The binder covers a mostly helical surface at the N-terminal end of a Fido domain-containing protein from Sulfolobaceae, where hydrophobic side chains lie among polar and charged ones. It is a 68-residue minibinder that meets this surface with its second and third helices.

Target sequence: MENKFRLIVTSLDKSFITWLNDRVLKEEDPSLTSTVINEGNIEGAIYSAVMDFEINHNISRSLAVLIHHLVVGHPFADGNKRTATTLLITLISKLYERDVVLEENLMNSLITIIAEISNESENDIDKLQKIIEEIMKNLTVHY

Starting binder: GLDELKAQVEAVVADKGMPHAEAFGKLDKLEQELFDYVEENDLTEEEMALAEEILSMITNYDKELAKN

Modelled complex:
């Protein structure tokens, strides 16, 4: 699983995350288009997640760092939190090679945690790591 | 190995007459084969870079297919 995760996270780039933001906006309104306002913060979030993984070898924590830094970095004019949520689900789906279907309570918890992200990095990252661990646990016993 | 996977992805990308649903299905299978290869083998830095290139080709073509 570590080698697959390393491949997935090191293959992320600005183009893919911007494409996700564009799709998220177009699902709400087809006339909307992604606008990047802090381009370096996309690459910074990816870099931080990769470096955290190489130090800690913990998939859930690396994902938590990625999502936290993407939200705090605010790289897009709109849809940053929705893009981060979609990115997380997409990466977990790639890692487990299946669709991620969350129970309503788990999805609501994830949305709440992402909505409450602030510049206090350790507490928010720990909360994200814990919810991501719970999501992954449910996938290992899925059906 | 990886050279064969790259060639197969290139063949799908090159076949512009292939129906989009068929192309999506072939790329999904090739992506799974790529993940299996990476999990089953100890890759060098050069091999990991090639795997990243292959995944990027798949991802970029998936985006092209989704536009149409």
């Amino acid at each position: 699983m570590e080698n697959k995760f390393r491949l997935i996270v090191t293959s992320l780039d600005k183009s893919f995350i911007t494409w996700l933001n564009d799709r998220v906006l177009k699902e709400e309104d087809p006339s909307l288009t992604s606008t990047v306002i802090n381009e370096g913060n996309i690459e910074g979030a990816i870099y931080s997640a990769v470096m955290d993984f190489e130090i800690n070898h913990n998939i859930s924590r690396s994902l938590a760092v990625l999502i936290h830094h993407l939200v705090v970095g605010h790289p897009f004019a709109d849809g940053n939190k929705r893009t981060a949520t979609t990115l997380l689900i997409t990466l977990i789906s790639k890692l487990y090679e299946r669709d991620v279907v969350l129970e309503e309570n788990l999805m609501n918890s994830l949305i709440t945690i992402i909505a409450e992200i602030s510049n206090e990095s350790e507490n928010d990252i720990d909360k994200l790591q814990k919810i991501i661990e719970e999501i992954m646990k449910n996938l290992t016993v899925h059906y | 190995g990886l050279d064969e996977l790259k060639a197969q992805v290139e063949a799908v990308v090159a076949d512009k007459g292939m129906p989009h649903a068929e192309a999506f299905g072939k790329l999904d299978k090739l992506e799974q084969e790529l993940f299996d290869y990476v999990e089953e083998n100890d890759l060098t830095e050069e091999e990991m870079a090639l795997a990243e290139e292959i995944l990027s080709m798949i991802t970029n073509y998936d985006k092209e297919l989704a536009k149409n």

All structures here are computed, and every verdict on binding is a prediction drawn from them rather than a measurement. Each candidate is compared with its parent sequence, the best design up to that point.

## M48F

Does M48F strengthen binding to the target? Yes, predicted binding is far stronger. On binder helix 3, Met48 touches only target Leu7, whereas Phe48 also lies against target Arg6. The broad ring probably buries more surface. The swap is kept.

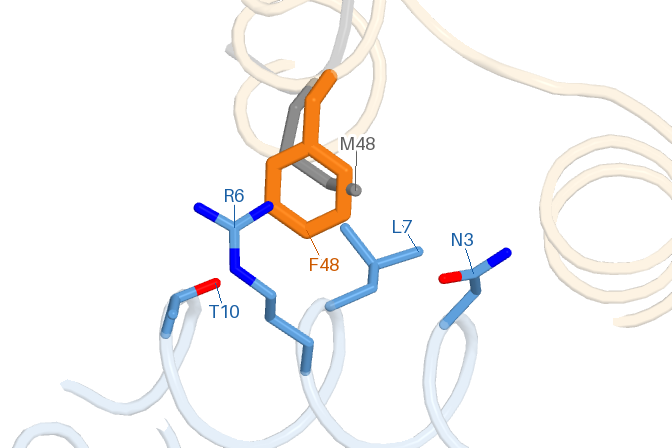
M48F near target Arg6 and Leu7, with the old side chain in gray, the new one in orange and target residues in blue. Only one of the repeated predictions is pictured each time, with dashes for its possible hydrogen bonds; the text follows the consensus of the predictions, so the two can differ.

## L34Y

Does binding get worse or better with L34Y? Far worse, the prediction says. Leu34, on binder helix 2, rests against target Leu7, and with tyrosine no reliable bound arrangement emerges. The larger, polar-tipped ring may not fit, and Leu34 stays.

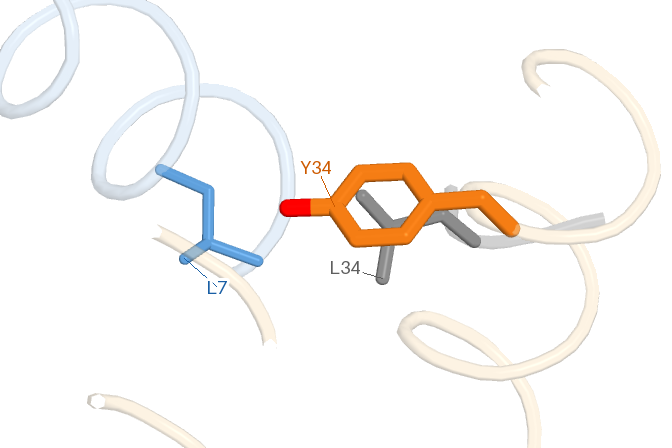
L34Y beside target Leu7.

## E52V

How does E52V fare against the parent sequence? It is predicted to fare far better. Glu52, on binder helix 3, touches target Leu7 and hydrogen-bonds to Thr10. Valine gives up that bond but nestles against target Leu7, Thr10 and Ser11, suggesting that a compact, uncharged group suits this spot.

Binder Glu45 also gains a salt bridge to target Arg6, while binder Phe48 and Lys63 reach target Thr10 and Phe16, respectively. Binder Ala51 eases away from target Leu7. Val52 is carried forward.

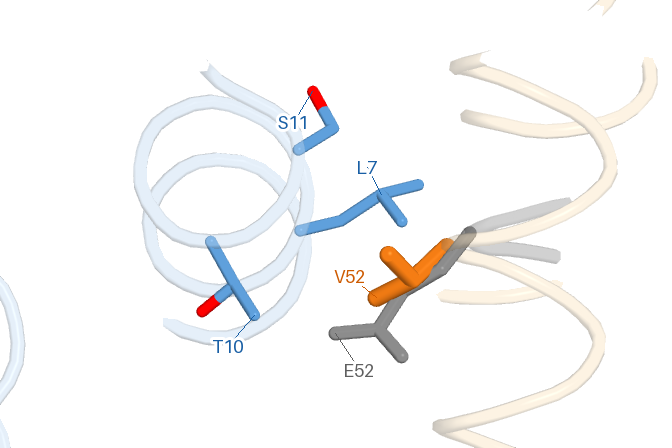
E52V among target Leu7, Thr10 and Ser11.

## A51F

Does A51F tighten binding? No, modelled binding is much weaker. Ala51, on binder helix 3, only grazes target Leu7, and the phenylalanine candidate cannot be placed with confidence. There may be no room for a ring, so alanine remains.

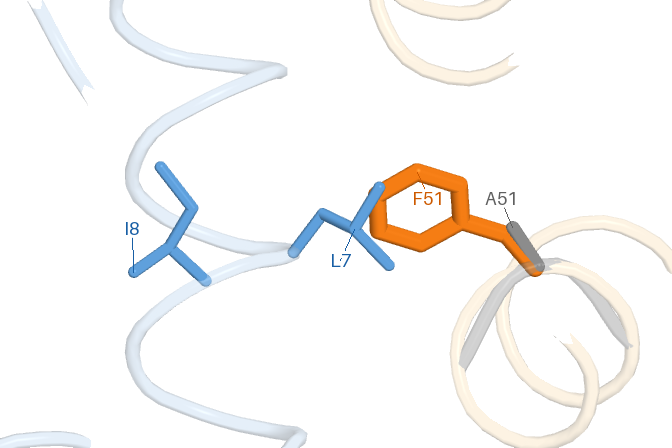
A51F laid onto the earlier design's pose, near target Leu7 and Ile8.

## V52M/A66V

Is binding worse or better with V52M/A66V? It is expected to be far worse. On binder helix 3, Met52 keeps target Leu7 and Thr10 but loses Ser11, while Val66 settles against target Trp19, which alanine only brushed.

The gains that accompanied Val52 at binder positions 45, 48 and 63 vanish, although binder Glu39 and Ala51 pick up contacts. That points toward methionine, but neither swap is tested alone. Both are dropped.

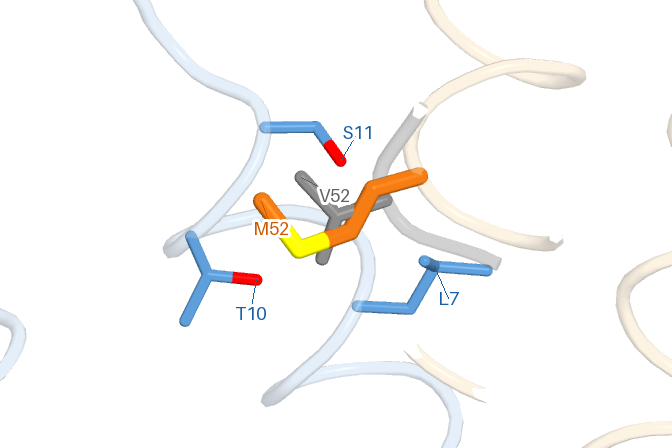
V52M with target Leu7, Thr10 and Ser11.

## E45R

How does E45R compare with the parent sequence? It fares worse in the prediction. Glu45, on binder helix 3, forms a salt bridge with target Arg6, whereas arginine finds no lasting partner, plausibly because like charges repel. Binder Val38 also loses its backbone hydrogen bond to target Asn3, and binder Lys63 leaves target Phe16. Glu45 is retained.

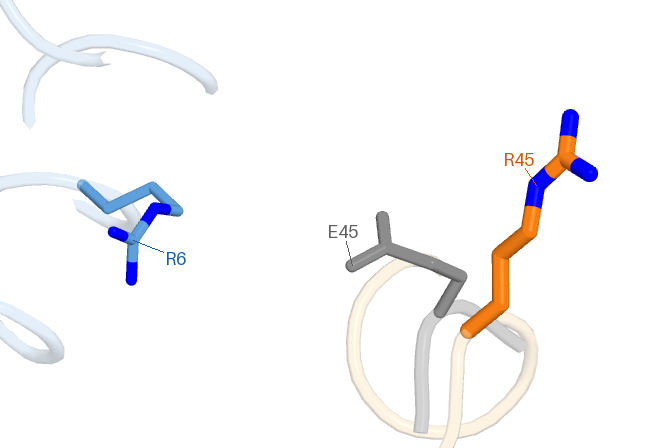
E45R beside target Arg6.

## A51E

Does A51E make binding stronger? No, computed binding falls sharply. Glu51 presses on target Leu7, which alanine hardly reaches, and binder Val38 gains contact with target Lys4. These added contacts do not explain the loss, though holding a charge against leucine could be costly. The swap is discarded.

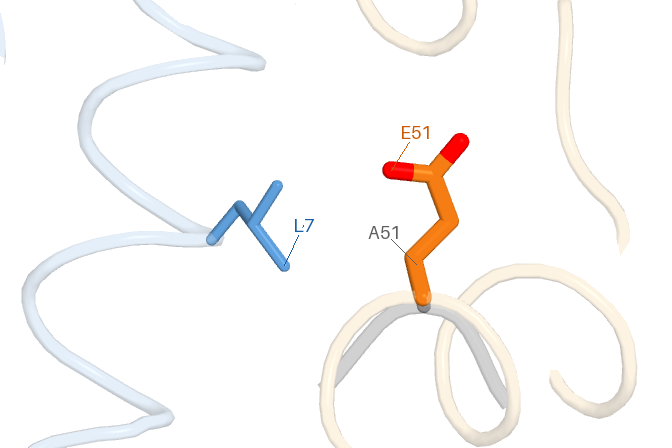
A51E beside target Leu7.

## Q32N

Which way does binding move with Q32N? It is predicted to get worse. Gln32, on binder helix 2, skims target loop residue Glu97, and the shorter asparagine makes fuller contact with it. That offers no clear reason for the decline. The parent sequence stands.

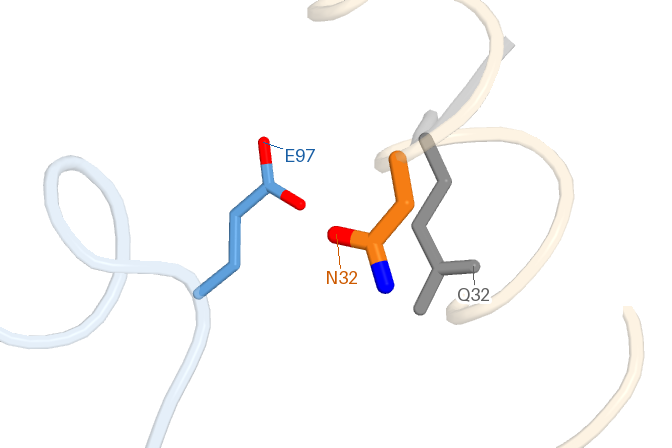
Q32N beside target Glu97.

## S56Q

How does the S56Q candidate fare? Better, by prediction. Ser56, on binder helix 3, scarcely reaches target Ser11. Glutamine lies against that residue and hydrogen-bonds to its backbone, so the extra length seems to bridge a gap. Gln56 joins the parent sequence.

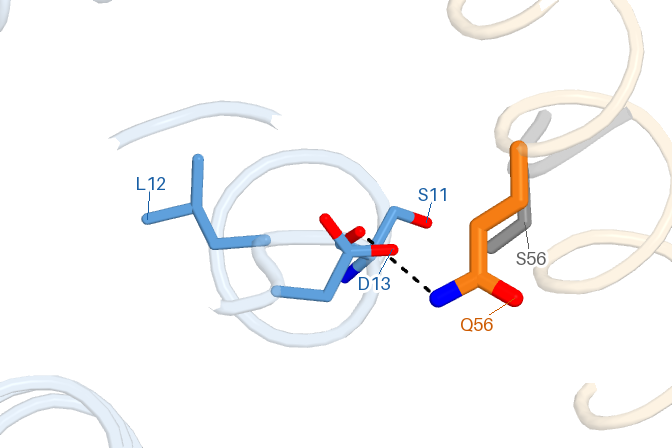
S56Q near target Ser11, Leu12 and Asp13.

## V38W

Does V38W strengthen binding? No, predicted binding is far weaker. Val38, on binder helix 2, fits against target Asn3 and Leu7, and its backbone hydrogen-bonds to Asn3. Tryptophan yields no dependable model of the complex, perhaps because its bulk holds the helices apart. Val38 stays.

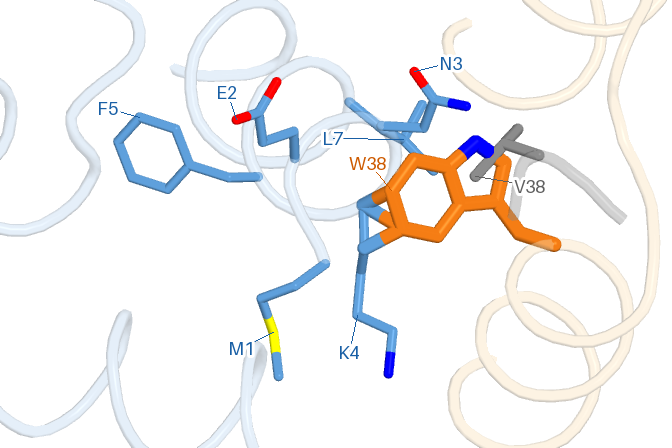
V38W near target Asn3, Lys4 and Leu7.

## F35D/V38R

Does F35D/V38R leave binding worse or better? Far worse, as modelled. On binder helix 2, Phe35 spans target Lys4, Leu7, Ile8 and Glu97, while Val38 meets target Asn3 and Leu7. With both charged, no convincing bound position is found. Lost hydrophobic packing is a likely cause, but this candidate cannot apportion the blame. Neither swap is kept.

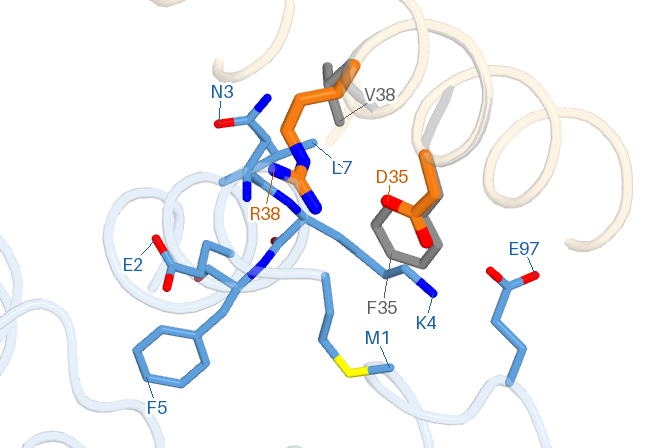
F35D/V38R laid onto the earlier design's pose, near target Asn3, Lys4, Leu7 and Glu97.

## Q32S/K67D

How does Q32S/K67D do against the parent sequence? It is expected to bind better. Binder Ser32 hydrogen-bonds to target Glu97, which glutamine only skimmed. At the end of binder helix 3, where Lys67 had no stable partner, Asp67 forms a salt bridge with target Arg23 and both touches and hydrogen-bonds to target Trp19.

Binder Ala66 now engages those same residues, and binder Glu39 closes on target Asn3. The acid plausibly anchors the helix end, though either swap may contribute. Both are carried forward.

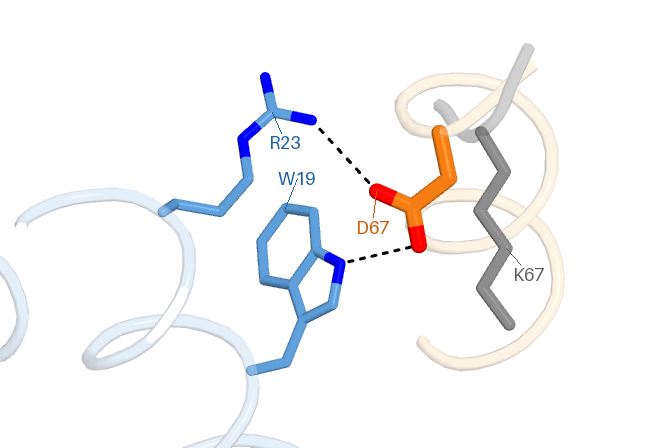
K67D with target Trp19 and Arg23.

## F48M/D67K

Does F48M/D67K improve binding? No, computed binding weakens. Binder Met48 keeps target Leu7 but lacks the ring's reach to Arg6 and Thr10, and binder Lys67 releases target Trp19 and Arg23. Binder Glu39, Lys63 and Ala66 also lose packing. Both ends of helix 3 appear to loosen, in unknown shares, so Phe48 and Asp67 remain.

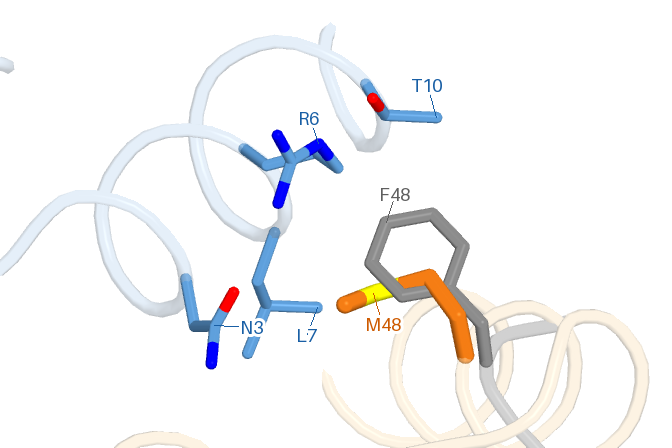
F48M near target Arg6, Leu7 and Thr10.

## F35D

Is binding worse or better with F35D alone? Worse, the prediction suggests. Binder Asp35 gains a salt bridge to target Lys4, but abandons target Leu7 and Ile8 and brings its charge near the likewise negative Glu97. Binder Ser32 loses its bond to target Glu97, and binder Val52 slips off target Leu7.

The new ion pair apparently cannot replace the ring, and Phe35 stays. The steeper drop with F35D/V38R hints that binder Arg38 adds harm, although the parent sequences differ.

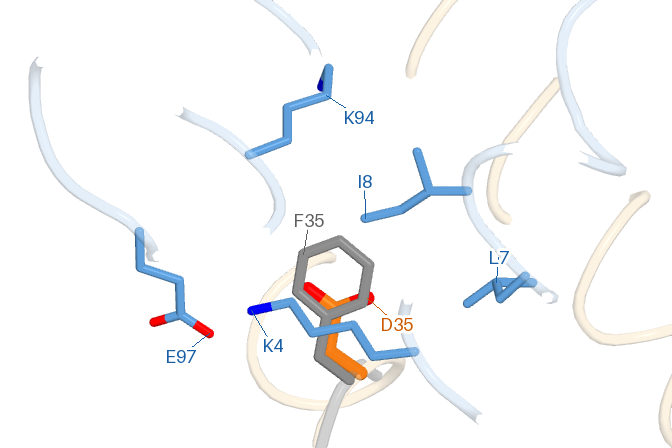
F35D among target Lys4, Leu7, Ile8 and Glu97.

## A66Q

How does A66Q fare beside the parent sequence? About equally, in the model. Binder Ala66 touches target Trp19 and hydrogen-bonds through its backbone to target Arg23. Glutamine also touches the first and bonds to the second, so it seems to add little. Ala66 is retained.

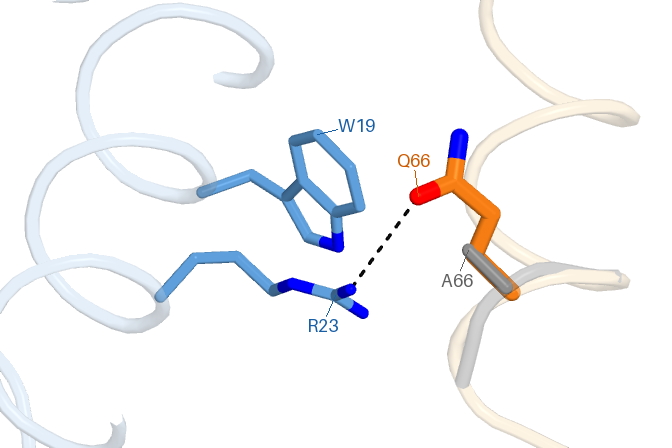
A66Q with target Trp19 and Arg23.

## T59E

Does T59E strengthen binding? No, predicted binding stays about the same. Thr59, on binder helix 3, leans on target Phe16, whereas glutamate forms a salt bridge with target Lys94 instead. Binder Glu39 also loses packing against target Asn3. Gains and losses may cancel, and Thr59 stays.

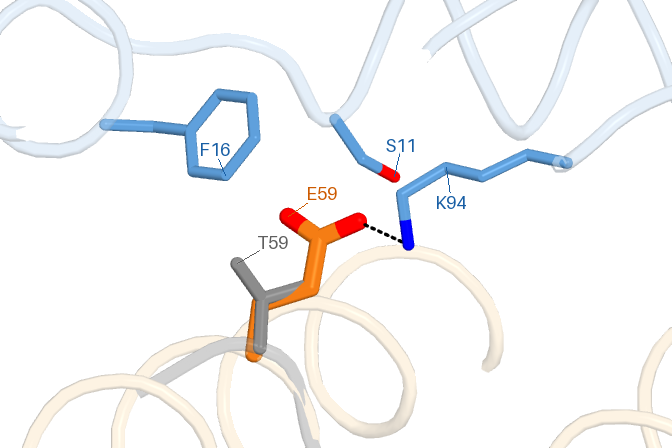
T59E near target Ser11, Phe16 and Lys94.

## A51K

Does binding get worse or better with A51K? It is predicted to get far worse. Binder Ala51 sits just at the edge of target Leu7, and lysine leaves the complex without a trustworthy arrangement. Aromatic, acidic and basic replacements all do badly here, so size is the likeliest shared problem. Alanine is kept.

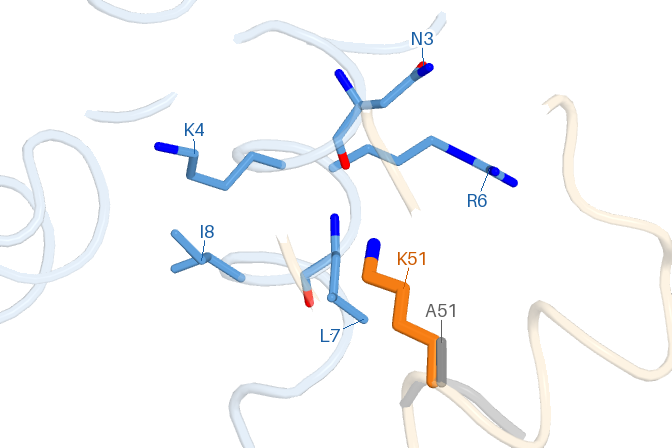
A51K laid onto the earlier design's pose, near target Arg6, Leu7 and Ile8.

## The design and its target

Which candidate ranks highest overall? It is Q32S/M48F/E52V/S56Q/K67D, which has a confidently modelled interface and is predicted to bind far better than the start.

Its sequence: GLDELKAQVEAVVADKGMPHAEAFGKLDKLESELFDYVEENDLTEEEFALAVEILQMITNYDKELADN

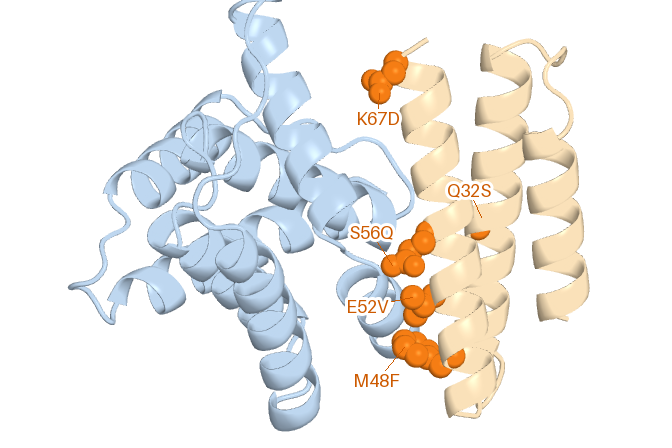
The whole final complex, with the target in pale blue, the binder in pale orange and side chains that differ from the start as orange spheres.

What does this target want from a binder? The predictions favor a fitted hydrophobic cluster around target Leu7. The binder supplies aromatic rings at 35 and 48, leucine at 34, compact valines at 38 and 52, and a small alanine at 51. Binder Leu55 also belongs to this cluster but is never varied.

Around it, they favor matched polar partners: acids at binder 45 and 67 facing target Arg6 and Arg23, and glutamine at 56 reaching the backbone of target Ser11. Binder Ser32 bonds to target Glu97, though its benefit is seen only together with Asp67. Binder positions 59 and 66 tolerate glutamate and glutamine, respectively.

The predictions argue against extra bulk at binder 34, 38 or 51, charge within the hydrophobic cluster, and a positive side chain opposite target Arg6.